The target was the cobalamin biosynthesis protein CbiX from Rhodocyclales.

Target sequence: MDALILLAHGARDPDWAAPLRRLQEVVGRQTDAEVHLAFLEFMLPTLPVAIDTAVERGASRISVLPVFLAQSGHVKRDLPEILAQAQSRHPQVSLDLYPALGEAPEVIAALAAAALRAHDGA

Starting binder: DEMSDEELVDFVRDQAERSFEEYDEEDRLTPEEARIFEAIARFFAALFDDALDDGNDFELILFLIFFAEEIHSFFEDIEDRRRRRRRDQ

Co-folded model of the target and the binder:
Amino acid sequence: MDALILLAHGARDPDWAAPLRRLQEVVGRQTDAEVHLAFLEFMLPTLPVAIDTAVERGASRISVLPVFLAQSGHVKRDLPEILAQAQSRHPQVSLDLYPALGEAPEVIAALAAAALRAHDGA
Amino acid sequence: DEMSDEELVDFVRDQAERSFEEYDEEDRLTPEEARIFEAIARFFAALFDDALDDGNDFELILFLIFFAEEIHSFFEDIEDRRRRRRRDQ
Repeated sequence: MDALILLAHGARDPDWAAPLRRLQEVVGRQTDAEVHLAFLEFMLPTLPVAIDTAVERGASRISVLPVFLAQSGHVKRDLPEILAQAQSRHPQVSLDLYPALGEAPEVIAALAAAALRAHDGA
Repeated sequence: DEMSDEELVDFVRDQAERSFEEYDEEDRLTPEEARIFEAIARFFAALFDDALDDGNDFELILFLIFFAEEIHSFFEDIEDRRRRRRRDQ
């Protein structure tokens, strides 16, 4: 089966995950893939653990989607290494990292339109 | 049963506002940091309003997640500044 991991940075207060849980629900209704949450810091599960869990549940294809506006330099270096190590642990699984969701052209277009509105109304 | 889109927006904005008020009341924000918070909040309020007007649930949820990440990053930067100041004392 397929798994999709929604990756967020995390927060010290777990209430900040509410919109991410809503995204998980909305996406989950539209796919047969299992939809998992993972966090880089402060919250569980971490990305490596979420990958291992998805494999244990029988995933043969795992896609990681970073739900970030943009990736920092550290995240940009660290994510490929995390996935390489997970791929080494699970050599028979297809494991892919998507570009950060904030880099999608349709998201950028929406942000640009809103920024122009906010500038003009300021 | 479920939080409506407007209720989710209110929930997230209330959390950010409470966090800001805690920091501001304890003098943990510089005037520049307070201005940056207000700019972030204003920009995302426009994004929420546009997505609500369009009825675009997916876009709204994404903007809420991005807002949460920006606000978390903002307060983490303040906490890192405070840790450096304690070490330097």

All structures and binding changes described here were computed, and none was checked by measurement.

## Step 1: helices 1 and 2

Modelling Ala16Tyr+Arg42Trp gave impaired binding. The binder's Ala16 and Arg42 had only grazed the target's Trp16 and Ala122, respectively. The variant could not be placed reliably on the target, so crowding by the new rings remained a guess.

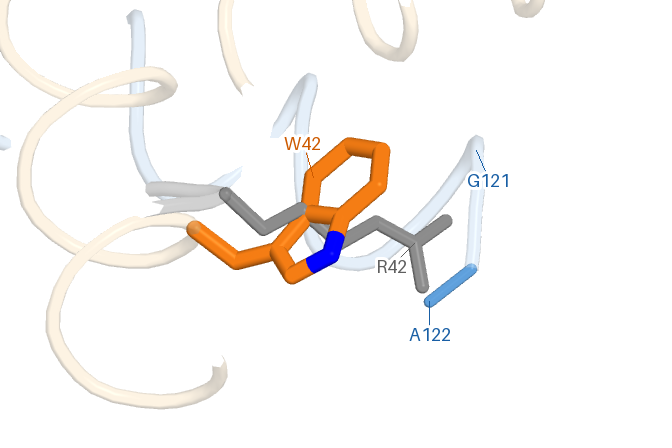
Arg42Trp overlaid on the earlier pose near target Gly121 and Ala122, with the old side chain gray, the new one orange and target residues blue. Each close-up shows one of several predicted models, with close polar atoms joined by dashes; a bond that most other predictions lack is treated as absent in the text.

## Step 2: helix 3

His72Leu+Glu76Asp left the design a weaker predicted binder. His72 had rested against target Ala11 and Phe42, while Glu76 formed a salt bridge with target Arg12. No dependable pose emerged, and neither edit could be singled out.

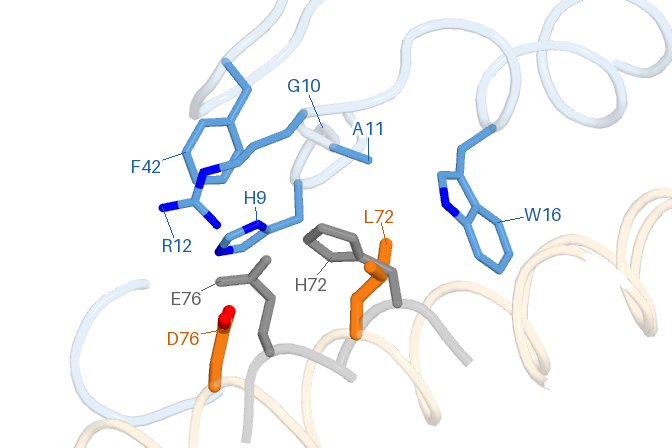
His72Leu+Glu76Asp near target Ala11, Arg12, Trp16 and Phe42.

## Step 3: all three helices

In the Leu8Phe+Phe43Tyr+His72Ala variant, the computed hold on the target was weaker. Leu8 had lain against target Ala18 and Arg22, and Phe43 against target Ala115. Added bulk, a new hydroxyl or the loss of the histidine ring might each have mattered, but the pose was too uncertain to tell.

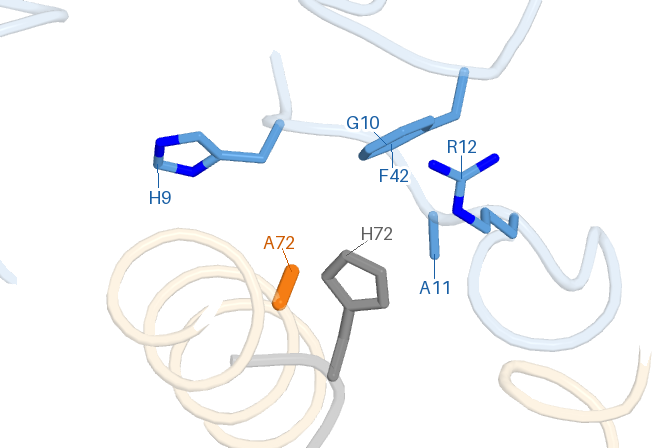
His72Ala near target Ala11, Arg12 and Phe42.

## Step 4: early helix 3

The binder bearing Phe58Ile+Leu62Ile was predicted to outperform the starting design. Position 58 moved from target Leu23 to Val26, while position 62 left Leu23 but kept target Leu101. Compact, branched side chains may have fitted this hydrophobic surface better. Both edits were kept.

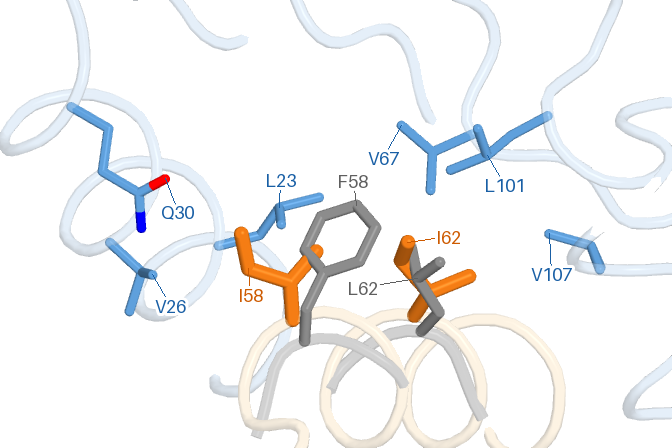
Phe58Ile+Leu62Ile near target Leu23, Val26 and Leu101.

## Step 5: helix 1

For Gln15Leu, the model indicated improved binding. Glutamine had touched target Trp16, and leucine lay against both Trp16 and Asp15. A nonpolar side chain probably suited the indole ring better, although the binder's Phe43 lost contact with target Leu111 and Ala114. The edit was carried forward.

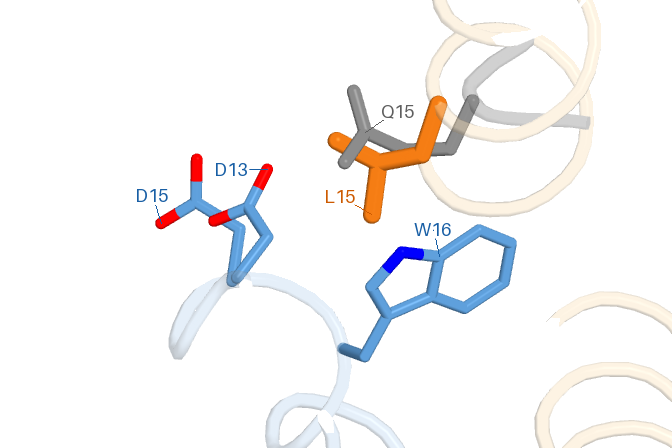
Gln15Leu beside target Asp15 and Trp16.

## Step 6: two loops and helix 2

Ser4Thr+Thr30Ser+Ile36Arg left predicted binding about equally good. Position 4 just brushed target Arg22 before and after, and the other two had no lasting target contact, which probably explained the tolerance. The edits were not retained.

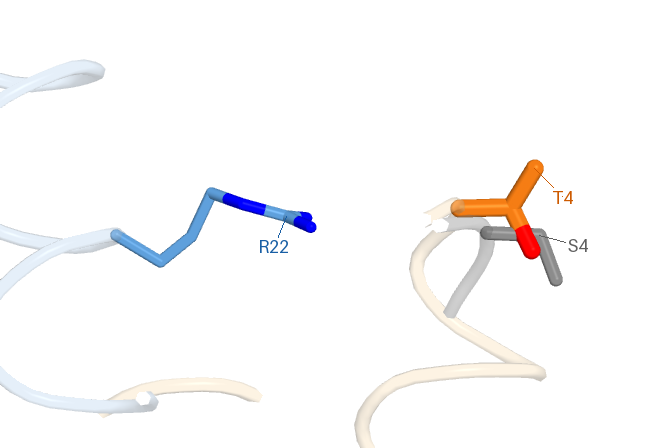
Ser4Thr near target Arg22.

## Step 7: helix 1

With Leu8Asp, the binder's modelled grip was weaker. Aspartate formed a salt bridge with target Arg22 but gave up leucine's packing against Ala18 and Arg22. The binder's Met3 also lost its backbone hydrogen bond to that arginine. The new charge pair apparently did not repay these losses, and leucine stayed.

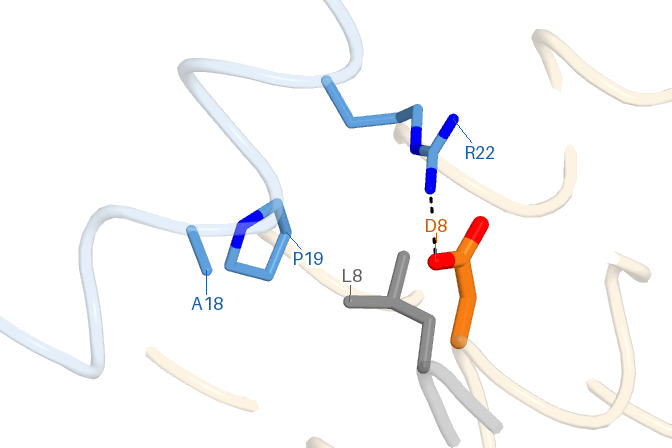
Leu8Asp near target Ala18, Pro19 and Arg22.

## Step 8: helices 1 and 3

The binder bearing Phe11Gly+Ile65Phe fell far below the best design so far in the predictions. Phe11 had covered target Asp15 and Ala18, and Ile65 had nestled among target Pro19, Leu20, Leu23 and Val67. No reliable pose was found. Glycine could have removed packing and loosened the helix, or phenylalanine could have overfilled its site.

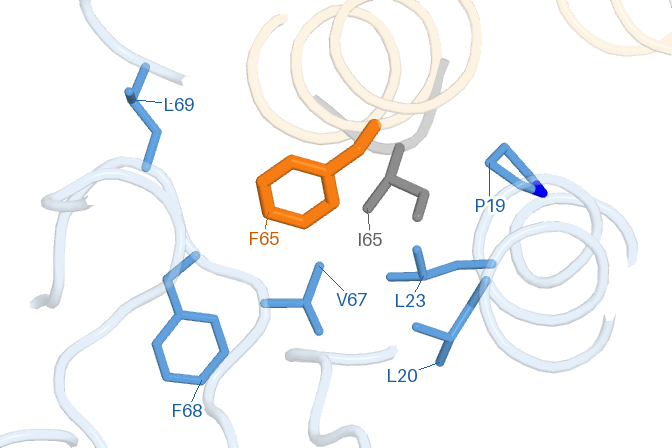
Ile65Phe among target Pro19, Leu20, Leu23 and Val67.

## Step 9: late helix 3

Modelling Asp80Glu gave essentially unaltered binding. Neither side chain stayed in touch with the target, and the charge was conserved, so small contact shifts elsewhere seemed unimportant. The edit was dropped.

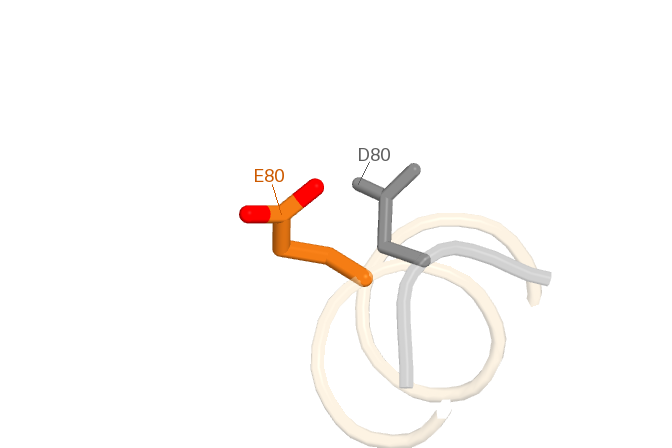
Asp80Glu, with no target residue close enough to be drawn.

## Step 10: helices 1 and 3

Ser19Gln+Glu59Leu made the design a stronger predicted binder. Gln19 grazed target Trp16, where serine had made no steady contact. Position 59 exchanged a carboxylate against target Ala110 for a leucine against Val107, plausibly a better match for that nonpolar patch. The binder's Phe43 also regained target Leu111 and Ala114. Both edits were kept, their separate contributions unknown.

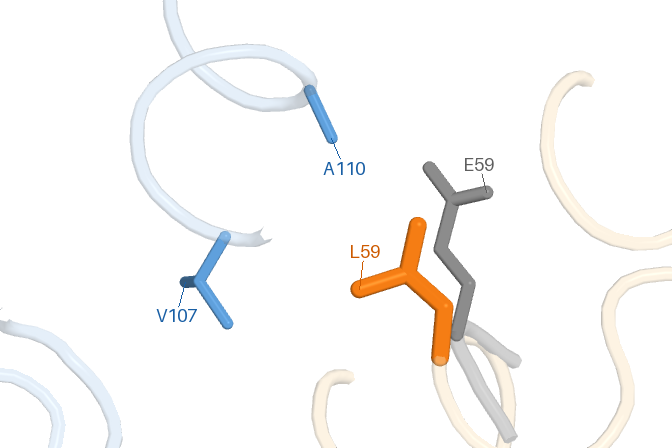
Glu59Leu near target Val107 and Ala110.

## Step 11: helix 3

In the Ile61Lys variant, the computed hold was far weaker, with no trustworthy pose. Isoleucine had packed against target Pro19, Arg22 and Leu23. Lysine presumably brought a positive charge into a largely hydrophobic contact, next to an arginine that would repel it.

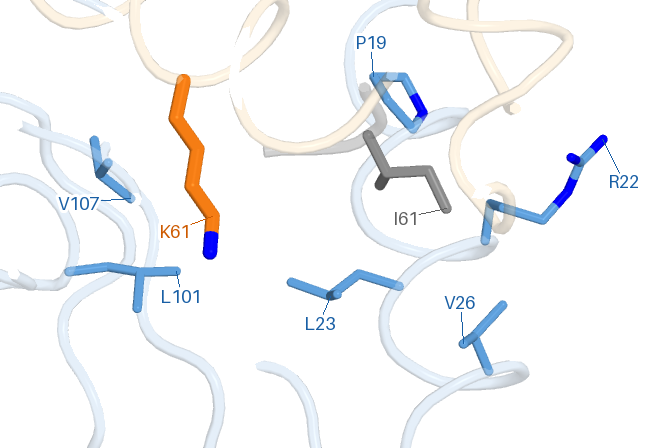
Ile61Lys overlaid on the earlier pose near target Pro19, Arg22 and Leu23.

## Step 12: helix 3

The binder bearing Ala68Arg+His72Leu was predicted to underperform the best design so far by a wide margin. Ala68 had sat against target Trp16, and His72 against target Phe42. A long, charged arginine might not have fitted where alanine did, but the variant's uncertain placement left the cause open.

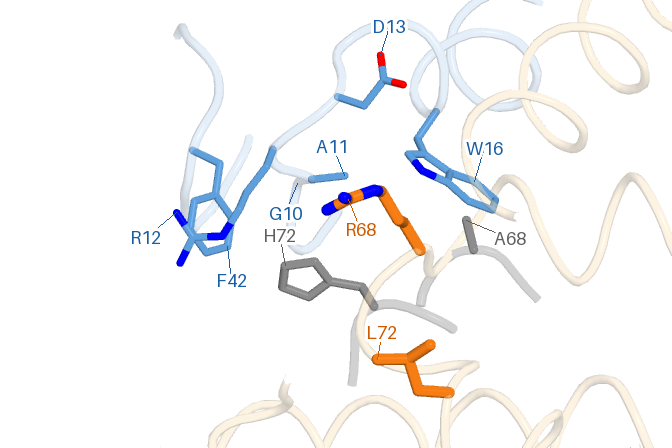
Ala68Arg+His72Leu overlaid on the earlier pose near target Arg12, Trp16 and Phe42.

## Step 13: helices 2 and 3

For Asp50Glu+Ala68Arg, the model indicated greatly impaired binding. Glu50 preserved the salt bridge with target Arg117 and added packing there. Arg68 still touched target Trp16 and formed a hydrogen bond to the backbone of target Gly10, while the binder's His72 lost target Phe42. These contacts hardly explained so large a drop, though burying arginine's charge could have been costly.

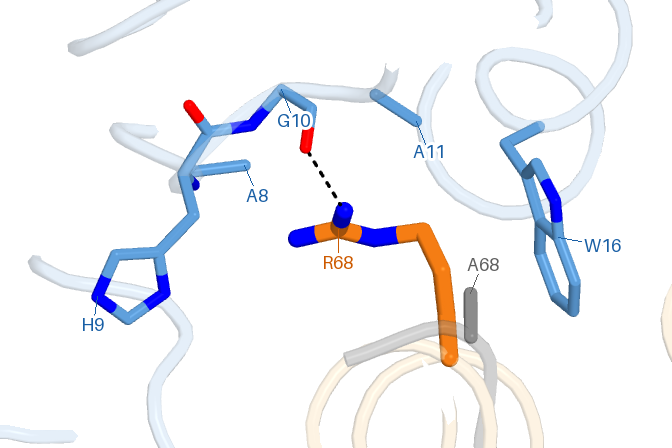
Ala68Arg near target His9, Gly10 and Trp16.

## Step 14: helices 1 and 3

Val12Ile+Glu25Ala+His72Leu left the design a stronger binder in the predictions. Position 12 kept target Pro19 but lost Trp16, and the binder's position 25 had no steady contact in either form. Position 72 switched from target Phe42 to Trp16, a plausible partner for leucine. His72Leu had also appeared in two weaker variants, so its value seemed to depend on the accompanying edits. All three were carried forward.

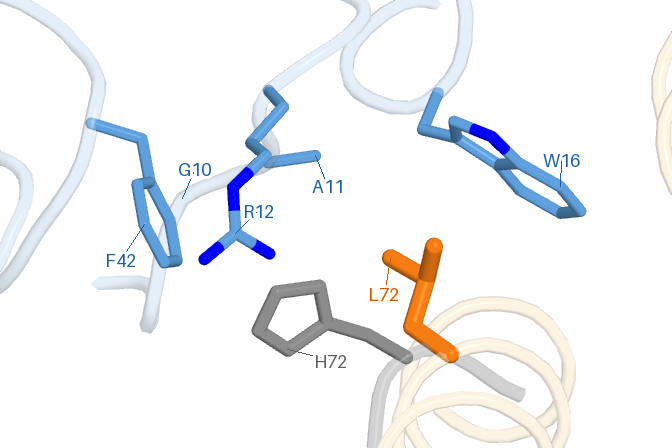
His72Leu near target Trp16 and Phe42.

## Step 15: helices 1 and 3

With Glu21Asn+Phe63Met+Ala68Arg, the modelled grip was far weaker, and no pose was convincing. Glu21 had made no lasting target contact, whereas Phe63 had lain against target Ala110 and Leu111. Arg68 was again a suspect, but losing the aromatic ring could also have contributed.

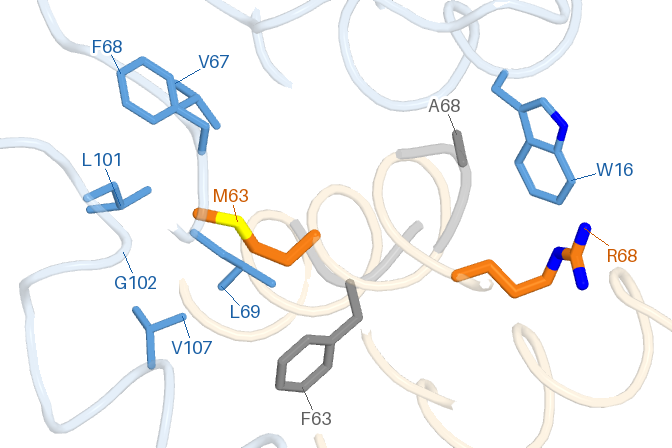
Phe63Met+Ala68Arg near target Trp16, Val67, Phe68 and Val107.

## Step 16: helix 3

The binder bearing Phe63Met+Glu76Asp was predicted to perform much like the best design so far. Methionine kept target Leu111 and exchanged Ala110 for Val107, while the binder's Leu47 and Leu59 picked up Ala110. The shorter Asp76 lost the salt bridge with target Arg12, suggesting that it was dispensable here. Neither edit was adopted.

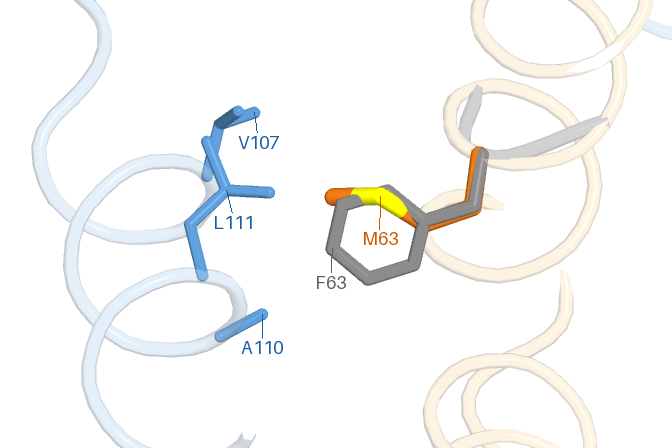
Phe63Met near target Val107, Ala110 and Leu111.

## Step 17: helix 3

Modelling Phe63Met+Ala68Arg gave severely impaired binding, with no reliable pose. Because Met63 had been tolerated in step 16, the likelier cause was arginine replacing the small alanine against target Trp16. Every variant containing Arg68 had fared far worse in the predictions, although the edit was never tried alone.

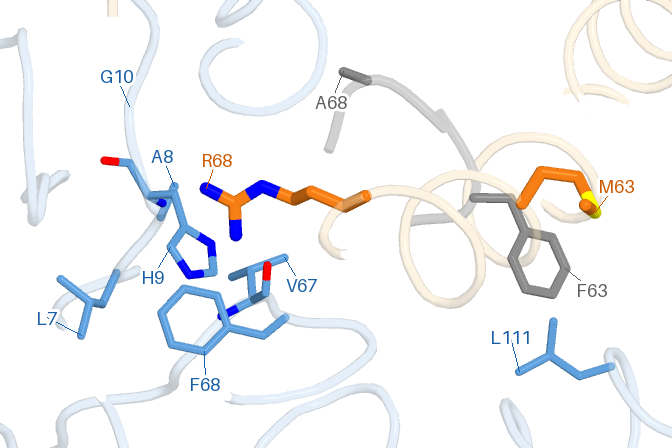
Phe63Met+Ala68Arg overlaid on the earlier pose near target His9, Gly10, Val67 and Leu111.

## The resulting design

The best design overall came from step 14 and carried Val12Ile+Gln15Leu+Ser19Gln+Glu25Ala+Phe58Ile+Glu59Leu+Leu62Ile+His72Leu. It was predicted to bind far better than the starting design, with a confidently modelled interface.

Final binder: DEMSDEELVDFIRDLAERQFEEYDAEDRLTPEEARIFEAIARFFAALFDDALDDGNDILLIIFLIFFAEEILSFFEDIEDRRRRRRRDQ

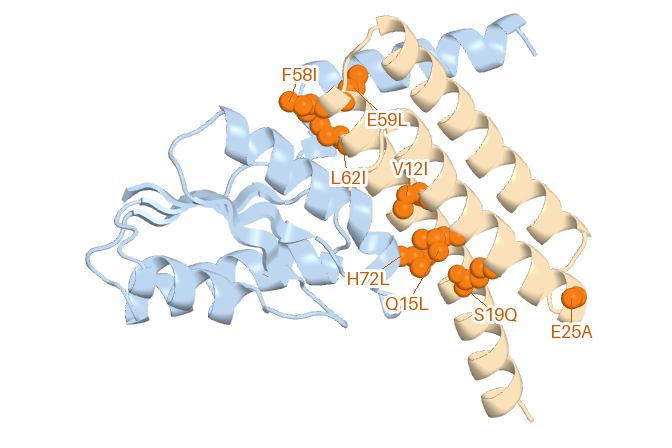
The final complex, with the target pale blue, the binder pale orange and side chains that differ from the start as orange spheres.

## What the target wanted

The predictions favored a broad hydrophobic face centred on the binder's helix 3. Aliphatic side chains at 58, 61, 62, 64 and 65 covered target Pro19, Leu20, Leu23, Val26, Val67 and Leu101. The binder's Phe43, Leu47, Leu59, Phe63 and Phe66 covered the adjoining surface, including target Leu69, Val107, Leu111 and Ala114, and methionine also appeared acceptable at 63.

Around target Trp16, the models favored leucine at binder position 15 and a small alanine at 68, accompanied by Ile71 and Leu72. The binder's Leu8, Phe11 and Ile12 extended the packing over target Ala18 and Pro19. At the rim, binder Asp5, Asp50 and Glu76 paired with target Arg22, Arg117 and Arg12, respectively, and binder Glu69 formed a hydrogen bond with target His9, though none was tested alone.

The predictions chiefly disfavored charge at packed positions: aspartate at 8, lysine at 61 and, by inference, arginine at 68. Removing the side chain at 11 while enlarging the one at 65 also fared badly. A new salt bridge or hydrogen bond did not guarantee better predicted binding, whereas every improved variant included a new leucine or isoleucine against the target.